The target is an archaeal RelE/StbE replicon stabilization toxin.

Target sequence: MSYEIIVHSRAAKSIKELPKSHRAKLSEFLDTLKNNPVPFRKFDIKKLKGYQDRYRARFGDFRLTYQIDKKEKVILVLKLERRGRAYK

Starting nanobody, numbered sequentially along the chain: QVQLVESGGGLVQPGGSLRLSCAASRSTFRYYDVGWYRQAPGKERESVASHLFDETPTYADSVKGRFTISRDNAKNTVYLQMNSLKPEDTAVYYCTTWIGLRGRESWGQGTQVTVSS

The two are predicted to dock like this:
Amino acid sequence: MSYEIIVHSRAAKSIKELPKSHRAKLSEFLDTLKNNPVPFRKFDIKKLKGYQDRYRARFGDFRLTYQIDKKEKVILVLKLERRGRAYK
Amino acid sequence: QVQLVESGGGLVQPGGSLRLSCAASRSTFRYYDVGWYRQAPGKERESVASHLFDETPTYADSVKGRFTISRDNAKNTVYLQMNSLKPEDTAVYYCTTWIGLRGRESWGQGTQVTVSS
Repeated sequence: MSYEIIVHSRAAKSIKELPKSHRAKLSEFLDTLKNNPVPFRKFDIKKLKGYQDRYRARFGDFRLTYQIDKKEKVILVLKLERRGRAYK
Repeated sequence: QVQLVESGGGLVQPGGSLRLSCAASRSTFRYYDVGWYRQAPGKERESVASHLFDETPTYADSVKGRFTISRDNAKNTVYLQMNSLKPEDTAVYYCTTWIGLRGRESWGQGTQVTVSS
């Protein structure tokens, strides 16, 4: 039984602005989440305190915040952020 | 894949109020972006109110202060409270939902609102 990925509109807008190679990395991650919602072995993920099942994954200078609803089998992608500039 | 059913339309006098309902077929509806649109005869469909998940609702300038969008997640229902109705609010009102990258997910069949003395 796999999870449904729901991408919040704000996150979707940010994803469309990513370079093609970054979008490919993100697509691989989202496909992984469908069957393994917290893939700690392959990806740099932290659980966010103060929330039920909210996580942040890092991909170089980008971070993705997502939330898991185990009852509804949904992963909600909430936010995508840039950490810094190219010279970091 | 989400089926939407609008209700609550009708005939009302200027200055009156109506509450529209939009019932969804899936409980995951609570995570979707939702909106109300309307279409008057001979005009293009226009956005009335939007409620993005986990954000403050937004409204068209023509309805600000008069219309309020809200959600009841226990009932999988979105509401549009319409106060101080005017003849120019006469239209078929549609609720809709969408998921970010996939775009518009679903439309309801619409409910008629007629504001006339």

Structures and effects on binding all came from computation, and nothing was measured at the bench.

The first mutant put phenylalanine in place of the nanobody's Tyr31 and arginine in place of its Glu55, a pair expected to hurt. Tyr31, in CDR1, had hydrogen bonded to the target's Asp69 and rested against Leu76, while Glu55, in CDR2, had formed a salt bridge with the target's Arg10. Phenylalanine lacks the bonding hydroxyl, and arginine would set one positive charge against another. Either could have been responsible, and the mutant could not be placed reliably on the target.

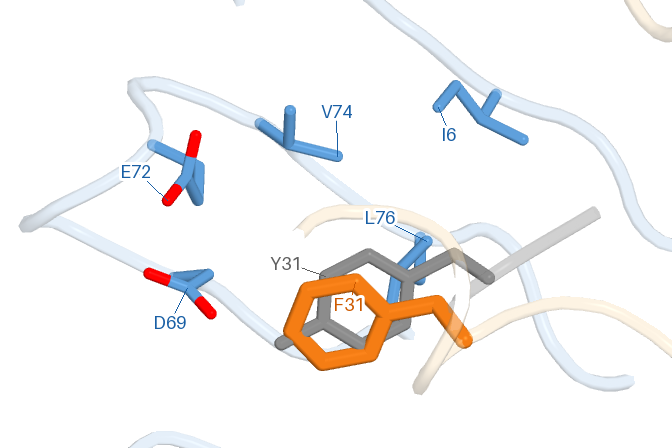
Phenylalanine in place of Tyr31 near the target's Asp69, Val74 and Leu76, with the old side chain in gray, the new one in orange and target residues in blue. In every panel, a dashed line is a polar contact in that particular model; a bond that most other predictions lack is treated as absent in the text.

Serine in place of Thr28, with asparagine in place of Trp98, was predicted to be advantageous. In CDR1, Thr28 had leaned on the target's Glu72 and Val74, whereas the smaller serine hydrogen bonded to Glu4. In CDR3, Trp98's hydrogen bond to the target's Ser9 disappeared, and asparagine found no lasting partner. The nanobody's Leu101 also let go of the target's Ala12. The new bond may have helped, though the edits were not separated. This mutant became the current lead.

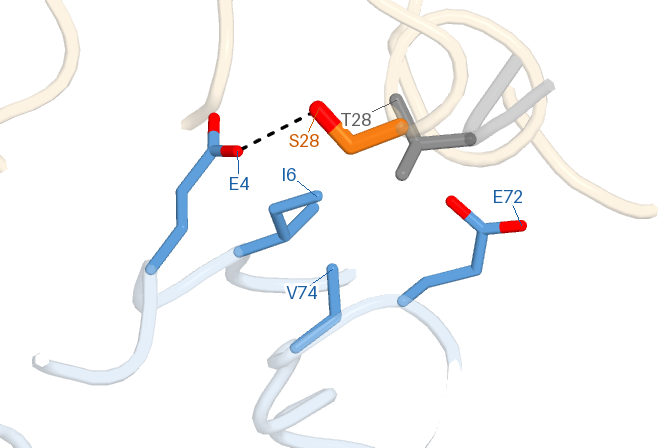
Serine in place of Thr28, with the target's Glu4, Glu72 and Val74.

On that background, tryptophan in place of Tyr31 was expected to hurt. The tyrosine had been lying against the target's Ile6, Val74 and Leu76 while bonding to Asp69. No dependable binding arrangement emerged with tryptophan, which suggests that a larger ring could not reproduce that pairing of hydrophobic fit and a well-placed hydroxyl.

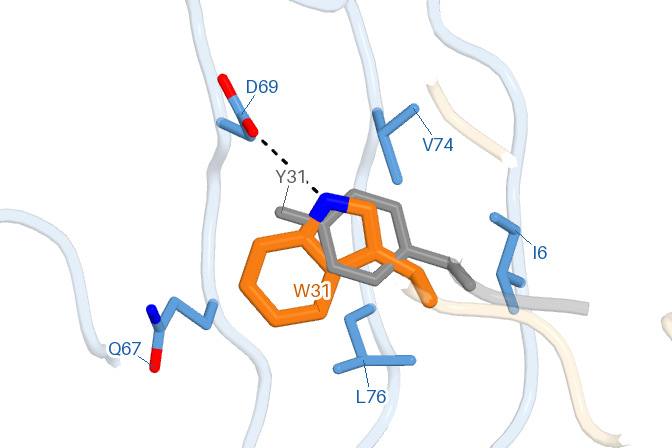
Tryptophan in place of Tyr31, beside the target's Ile6, Asp69, Val74 and Leu76.

Asparagine in place of Ser27 and alanine in place of Tyr31 were together predicted to be damaging. The nanobody's Ser27 had hydrogen bonded to the target's Glu72. Asparagine might still do so, but alanine can neither cover the hydrophobic strand residues nor reach Asp69. That was a plausible cause, although the mutant's position was too uncertain to confirm it.

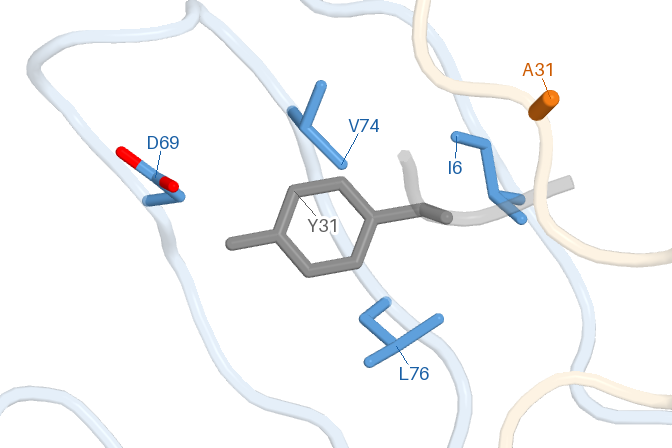
Alanine in place of Tyr31, laid onto the earlier design's pose by the target's Ile6, Asp69, Val74 and Leu76.

Arginine in place of Tyr31, on its own, was expected to hurt. A positive charge might seem a good match for the target's Asp69, but the rest of tyrosine's surroundings were largely hydrophobic. A flexible, charged chain probably served them less well than a flat ring, and the prediction did not settle on a complex.

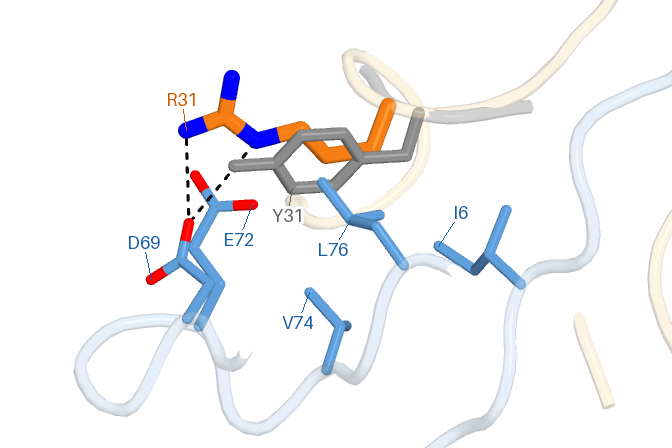
Arginine in place of Tyr31, with the target's Asp69, Glu72, Val74 and Leu76.

The next mutant combined glycine in place of Ser28, arginine in place of Tyr31, glutamate in place of Asp33 and asparagine in place of Glu55. It was predicted to be severely damaging. The original residues had bonded to the target's Glu4, Asp69, Ser9 and Arg10, respectively, so polar links were put at risk across the site. No trustworthy pose remained to show which edit added to the cost of arginine alone.

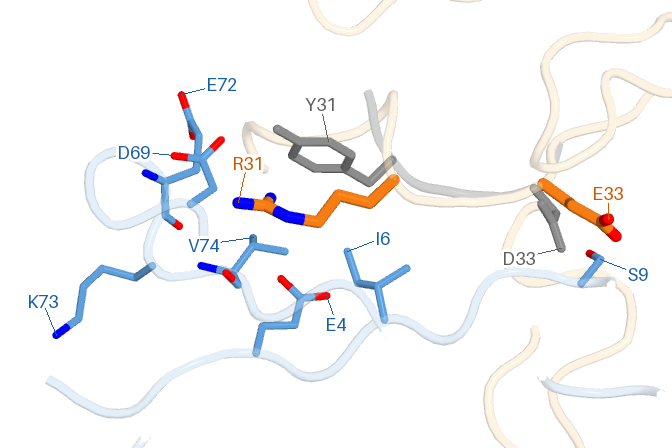
Arginine in place of Tyr31 and glutamate in place of Asp33, laid onto the earlier design's pose near the target's Ile6, Ser9 and Asp69.

Leucine in place of Ser27, paired with valine in place of Ile99, was expected to hurt. Leucine cannot make serine's hydrogen bond to the target's Glu72 and would put a greasy group beside that charge. Ile99, in CDR3, had only grazed the target's Glu4 and Val7, so shortening it seemed the milder edit. With the binding mode unresolved, this remained an inference.

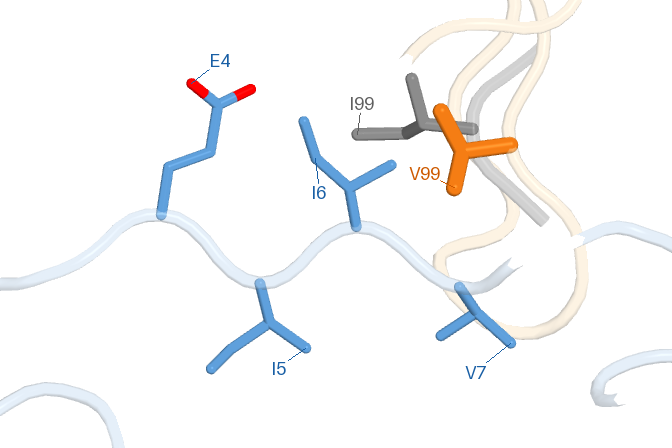
Valine in place of Ile99, laid onto the earlier design's pose alongside the target's Glu4, Ile6 and Val7.

A heavy penalty was predicted for phenylalanine in place of Arg30 with glycine in place of Glu55. Arg30, in CDR1, had made only glancing contact with the target's Glu72, but Glu55 had held the salt bridge to Arg10. Both edits removed a charge that complemented the nearby target surface, which may explain why no convincing complex formed.

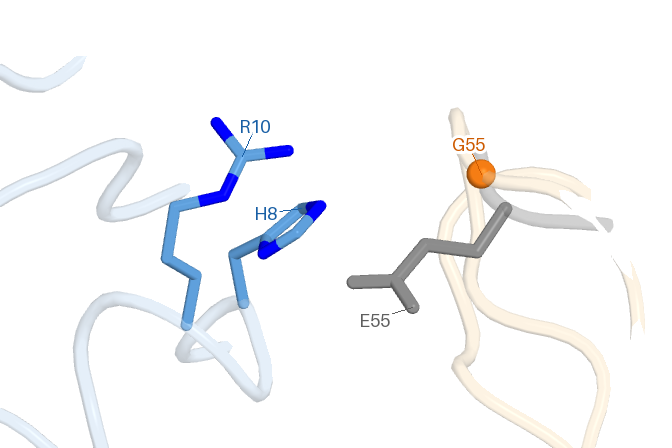
Glycine in place of Glu55, near the target's His8 and Arg10.

Tyrosine in place of Phe53, in CDR2, was predicted to be advantageous. The ring still sat against the target's His8 and Leu76, and the backbone hydrogen bond to His8 survived. The visible gains were next door, where the nanobody's Leu52 came to rest on His8 and its Glu55 hydrogen bonded to the same residue. The added hydroxyl had no evident partner, so it may have worked by settling the loop. This mutant took over as the current lead.

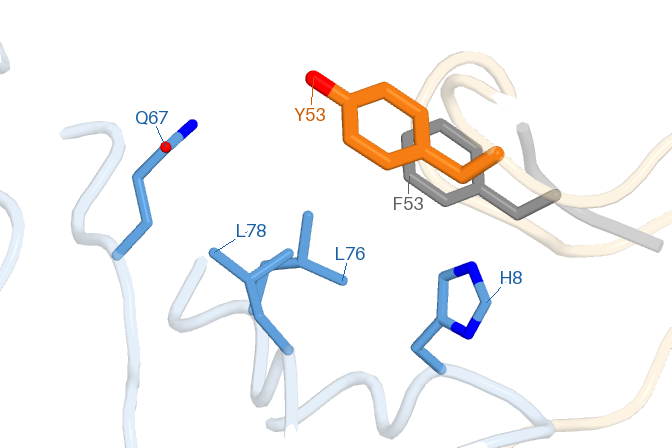
Tyrosine in place of Phe53, with the target's His8, Gln67, Leu76 and Leu78.

Arginine in place of that new Tyr53 was expected to hurt badly. It still touched the target's His8 and Leu76, but the backbone hydrogen bond was lost, as were the contacts that the nanobody's Leu52 and Glu55 had made with His8. Phenylalanine and tyrosine had both supported the backbone bond, so an aromatic ring appeared to hold CDR2 in a way arginine could not.

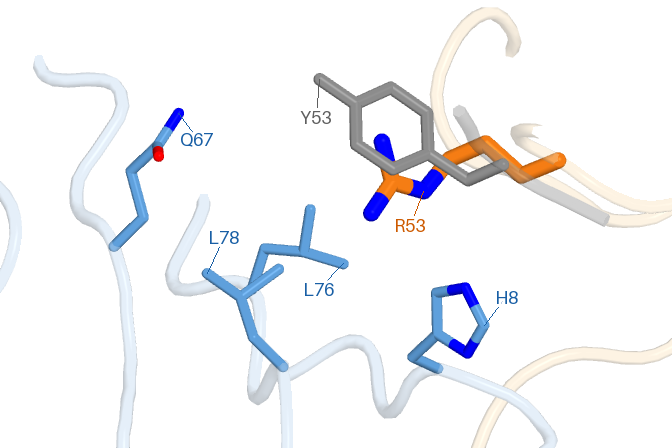
Arginine in place of Tyr53, beside the target's His8 and Leu76.

Threonine in place of Ser27 and isoleucine in place of Arg102 made a mutant that was predicted to be damaging. Position 27 went from a hydrogen bond with the target's Glu72 to a faint touch. In CDR3, Arg102 had lacked a stable partner, and isoleucine merely brushed the target's Lys16. The nanobody's Arg30 gained a salt bridge to Glu72, so the contacts did not fully explain the decline. The current lead stayed.

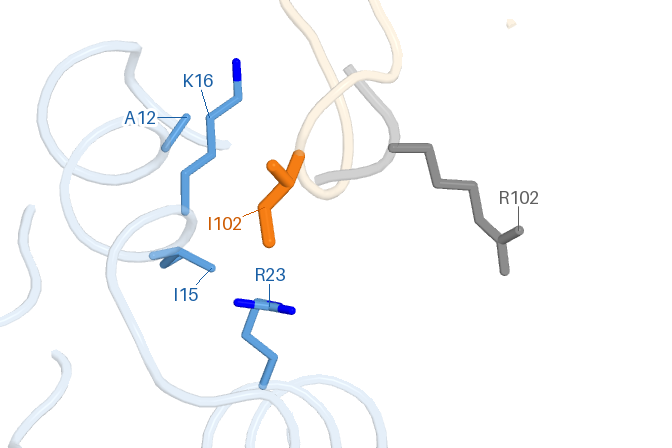
Isoleucine in place of Arg102, near the target's Ala12, Ile15, Lys16 and Arg23.

Threonine in place of Ser27 and isoleucine in place of Arg102 were then joined by arginine in place of Tyr32 and methionine in place of Val34. This combination was expected to help. Tyr32 had hydrogen bonded to the target's Glu4, and arginine made that a salt bridge while staying against Ile6. Thr27 and the backbone of Ser28 also bonded to Glu4, while Ser28 and Arg30 engaged the target's Glu72. Ile102 now nestled against the target's Ile15 and Lys16. In exchange, the nanobody's Arg26 and Ser28 side chains gave up their bonds to Glu4, and Glu55 its bond to His8.

Since the edits at 27 and 102 had fared poorly as a pair, Arg32, Met34 or both evidently tipped the balance. Arg32 was the likelier contributor, as position 34 had no steady contact before or after, though an indirect effect of methionine was possible. All four edits were carried into the current lead.

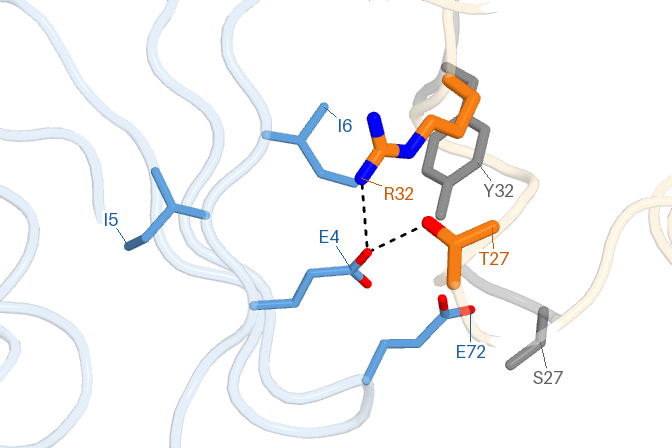
Arginine in place of Tyr32 and threonine in place of Ser27, with the target's Glu4, Ile6 and Glu72.

Serine in place of Thr27, threonine in place of Ser28, tryptophan in place of Asn98 and arginine in place of Ile102 were predicted to be very damaging as a set. All restored starting residues. In the current lead, Thr27 and Ser28 had bonded to the target's Glu4, Asn98 had come to bond with the backbone of the target's Val7, and Ile102 had covered Ile15. The mutant had no reliable pose, suggesting that Arg32 and Met34 needed some of this support.

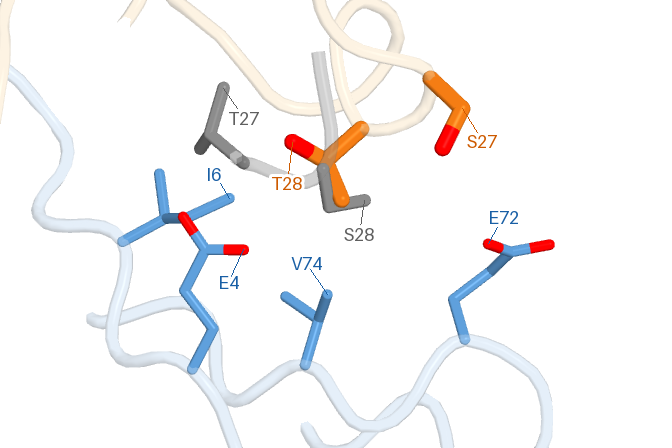
Threonine in place of Ser28 and serine in place of Thr27, near the target's Glu4, Glu72 and Val74.

Asparagine in place of Asp33, with histidine in place of Asn98, was expected to hurt considerably. Asp33, in CDR1, had hydrogen bonded to both the side chain and the backbone of the target's Ser9, close to where Asn98 held the backbone of Val7. Such bonds depend on precise geometry. Neutralizing the aspartate or introducing a ring could have upset them, but the mutant's placement was too doubtful to tell which.

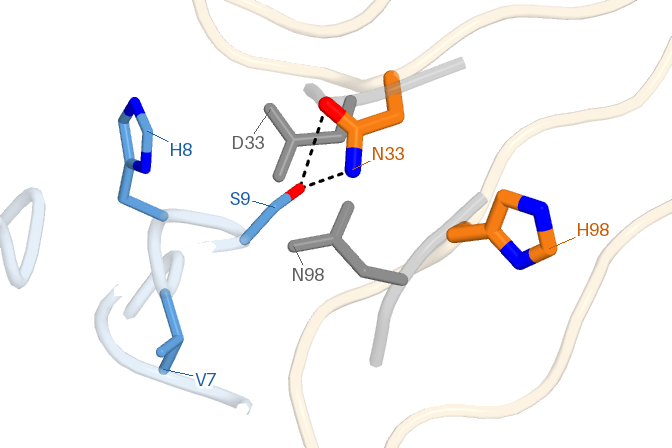
Asparagine in place of Asp33 and histidine in place of Asn98, with the target's Val7, His8 and Ser9.

Another mutant carried asparagine in place of Tyr31, tryptophan in place of Asn98, phenylalanine in place of Leu101 and threonine in place of Gly103. The prediction was for severe damage. Leu101 had fitted among the target's helical residues Ile15, Arg23, Leu26 and Ser27, while Gly103 had just skimmed Ala12. Three bulkier side chains may have crowded CDR3 as CDR1 lost its tyrosine ring, though no clear complex was available to check this.

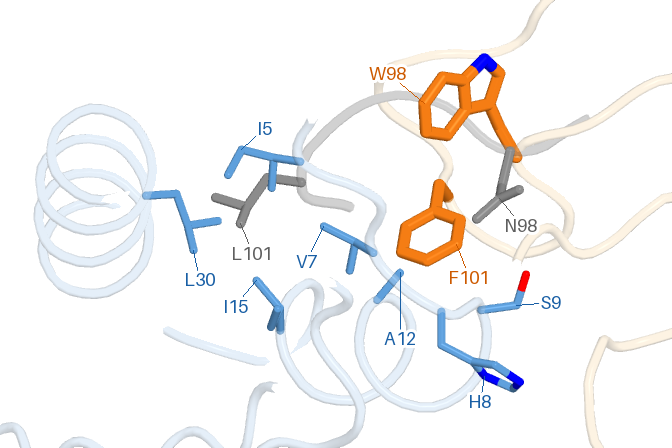
Phenylalanine in place of Leu101 and tryptophan in place of Asn98, laid onto the earlier design's pose by the target's Val7, Ser9, Ile15 and Leu30.

Histidine in place of Arg26, alanine in place of Arg32, serine in place of Asp33 and aspartate in place of Asn98 were collectively expected to hurt a great deal. Arg26 had by then been marginal at the target's Glu4, but Arg32 had supplied the salt bridge there, and Asp33 had gripped Ser9. Aspartate at 98 would also lack asparagine's ability to donate a side-chain hydrogen bond. The pose was uncertain, and blame could not be divided.

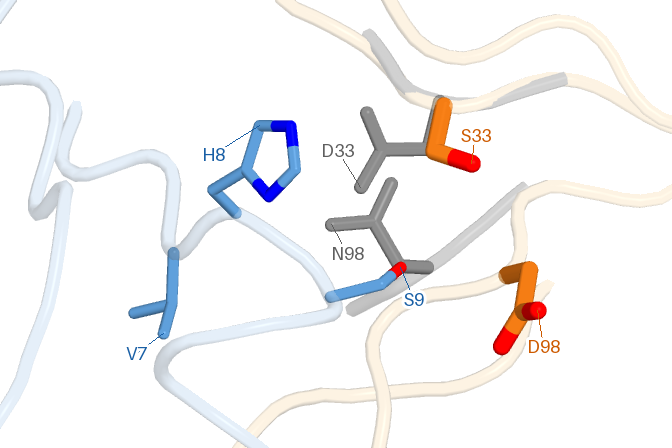
Serine in place of Asp33 and aspartate in place of Asn98, laid onto the earlier design's pose near the target's Val7, His8 and Ser9.

Histidine in place of Arg26, glutamine in place of Glu55, tyrosine in place of Asn98 and valine in place of Leu101 were predicted to be strongly damaging. Position 26 remained peripheral. Glutamine lost the salt bridge to the target's Arg10, and tyrosine leaned on Ser9 instead of bonding to Val7. Valine touched the target's Ser27 and Leu30 but missed Ile15, Arg23 and Leu26. The nanobody's Leu52 also came away from His8 and Ser9, and Tyr53 lost its backbone bond, so the cost was probably shared.

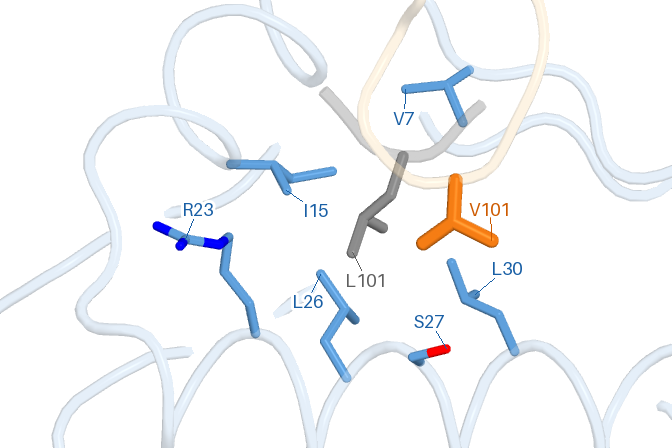
Valine in place of Leu101, among the target's Ile15, Arg23, Leu26, Ser27 and Leu30.

Lysine in place of Arg26, together with proline in place of Leu101, was expected to hurt. Lysine lost arginine's faint contact with the target's Glu4, although the nanobody's Ser28 regained a hydrogen bond there. Proline made only light contact with the target's Val7, Ala12, Ile15 and Leu30, and neighboring Ile102 lifted off Ile15 and Lys16. A short, rigid residue seemed unable to keep CDR3 seated against the helices.

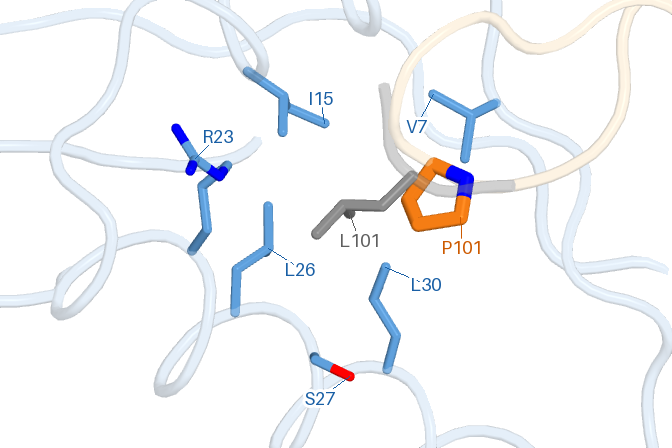
Proline in place of Leu101, with the target's Val7, Ile15, Leu26 and Leu30.

The best design overall was the mutant that introduced Arg32. It carried Thr27, Ser28, Arg32, Met34, Tyr53, Asn98 and Ile102, and was predicted to be a large improvement on the start, with a confidently modelled interface.

Final nanobody: QVQLVESGGGLVQPGGSLRLSCAASRTSFRYRDMGWYRQAPGKERESVASHLYDETPTYADSVKGRFTISRDNAKNTVYLQMNSLKPEDTAVYYCTTNIGLIGRESWGQGTQVTVSS

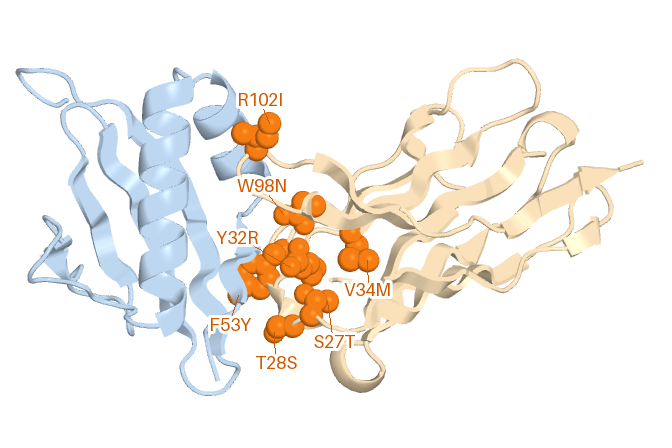
The whole final complex, with the target in pale blue, the nanobody in pale orange and side chains that differ from the start as orange spheres.

For this target, the predictions favor a CDR1 that meets the acidic Glu4 and Glu72 with small hydroxyl residues at 27 and 28 and arginines at 30 and 32. They favor tyrosine at 31, covering the target's Val74 and Leu76 while bonding to Asp69, since every mutant that replaced it fared worse. Along the target's Val7 to Arg10, they favor short polar side chains in Asp33 and Asn98, an aromatic ring at 53, preferably tyrosine, against His8, and a negative charge at 55 opposite Arg10. On the helices around the target's Ile15, they favor branched hydrophobic residues, Leu101 and Ile102, the latter only in the company of Arg32 and Met34.

The predictions argue most directly against arginine at 31 or 53 and tryptophan at 31, each tested alone. On the weaker evidence of combined edits, they also discourage removing the charge at 32, 33 or 55, putting a ring at 98, and shortening or enlarging Leu101.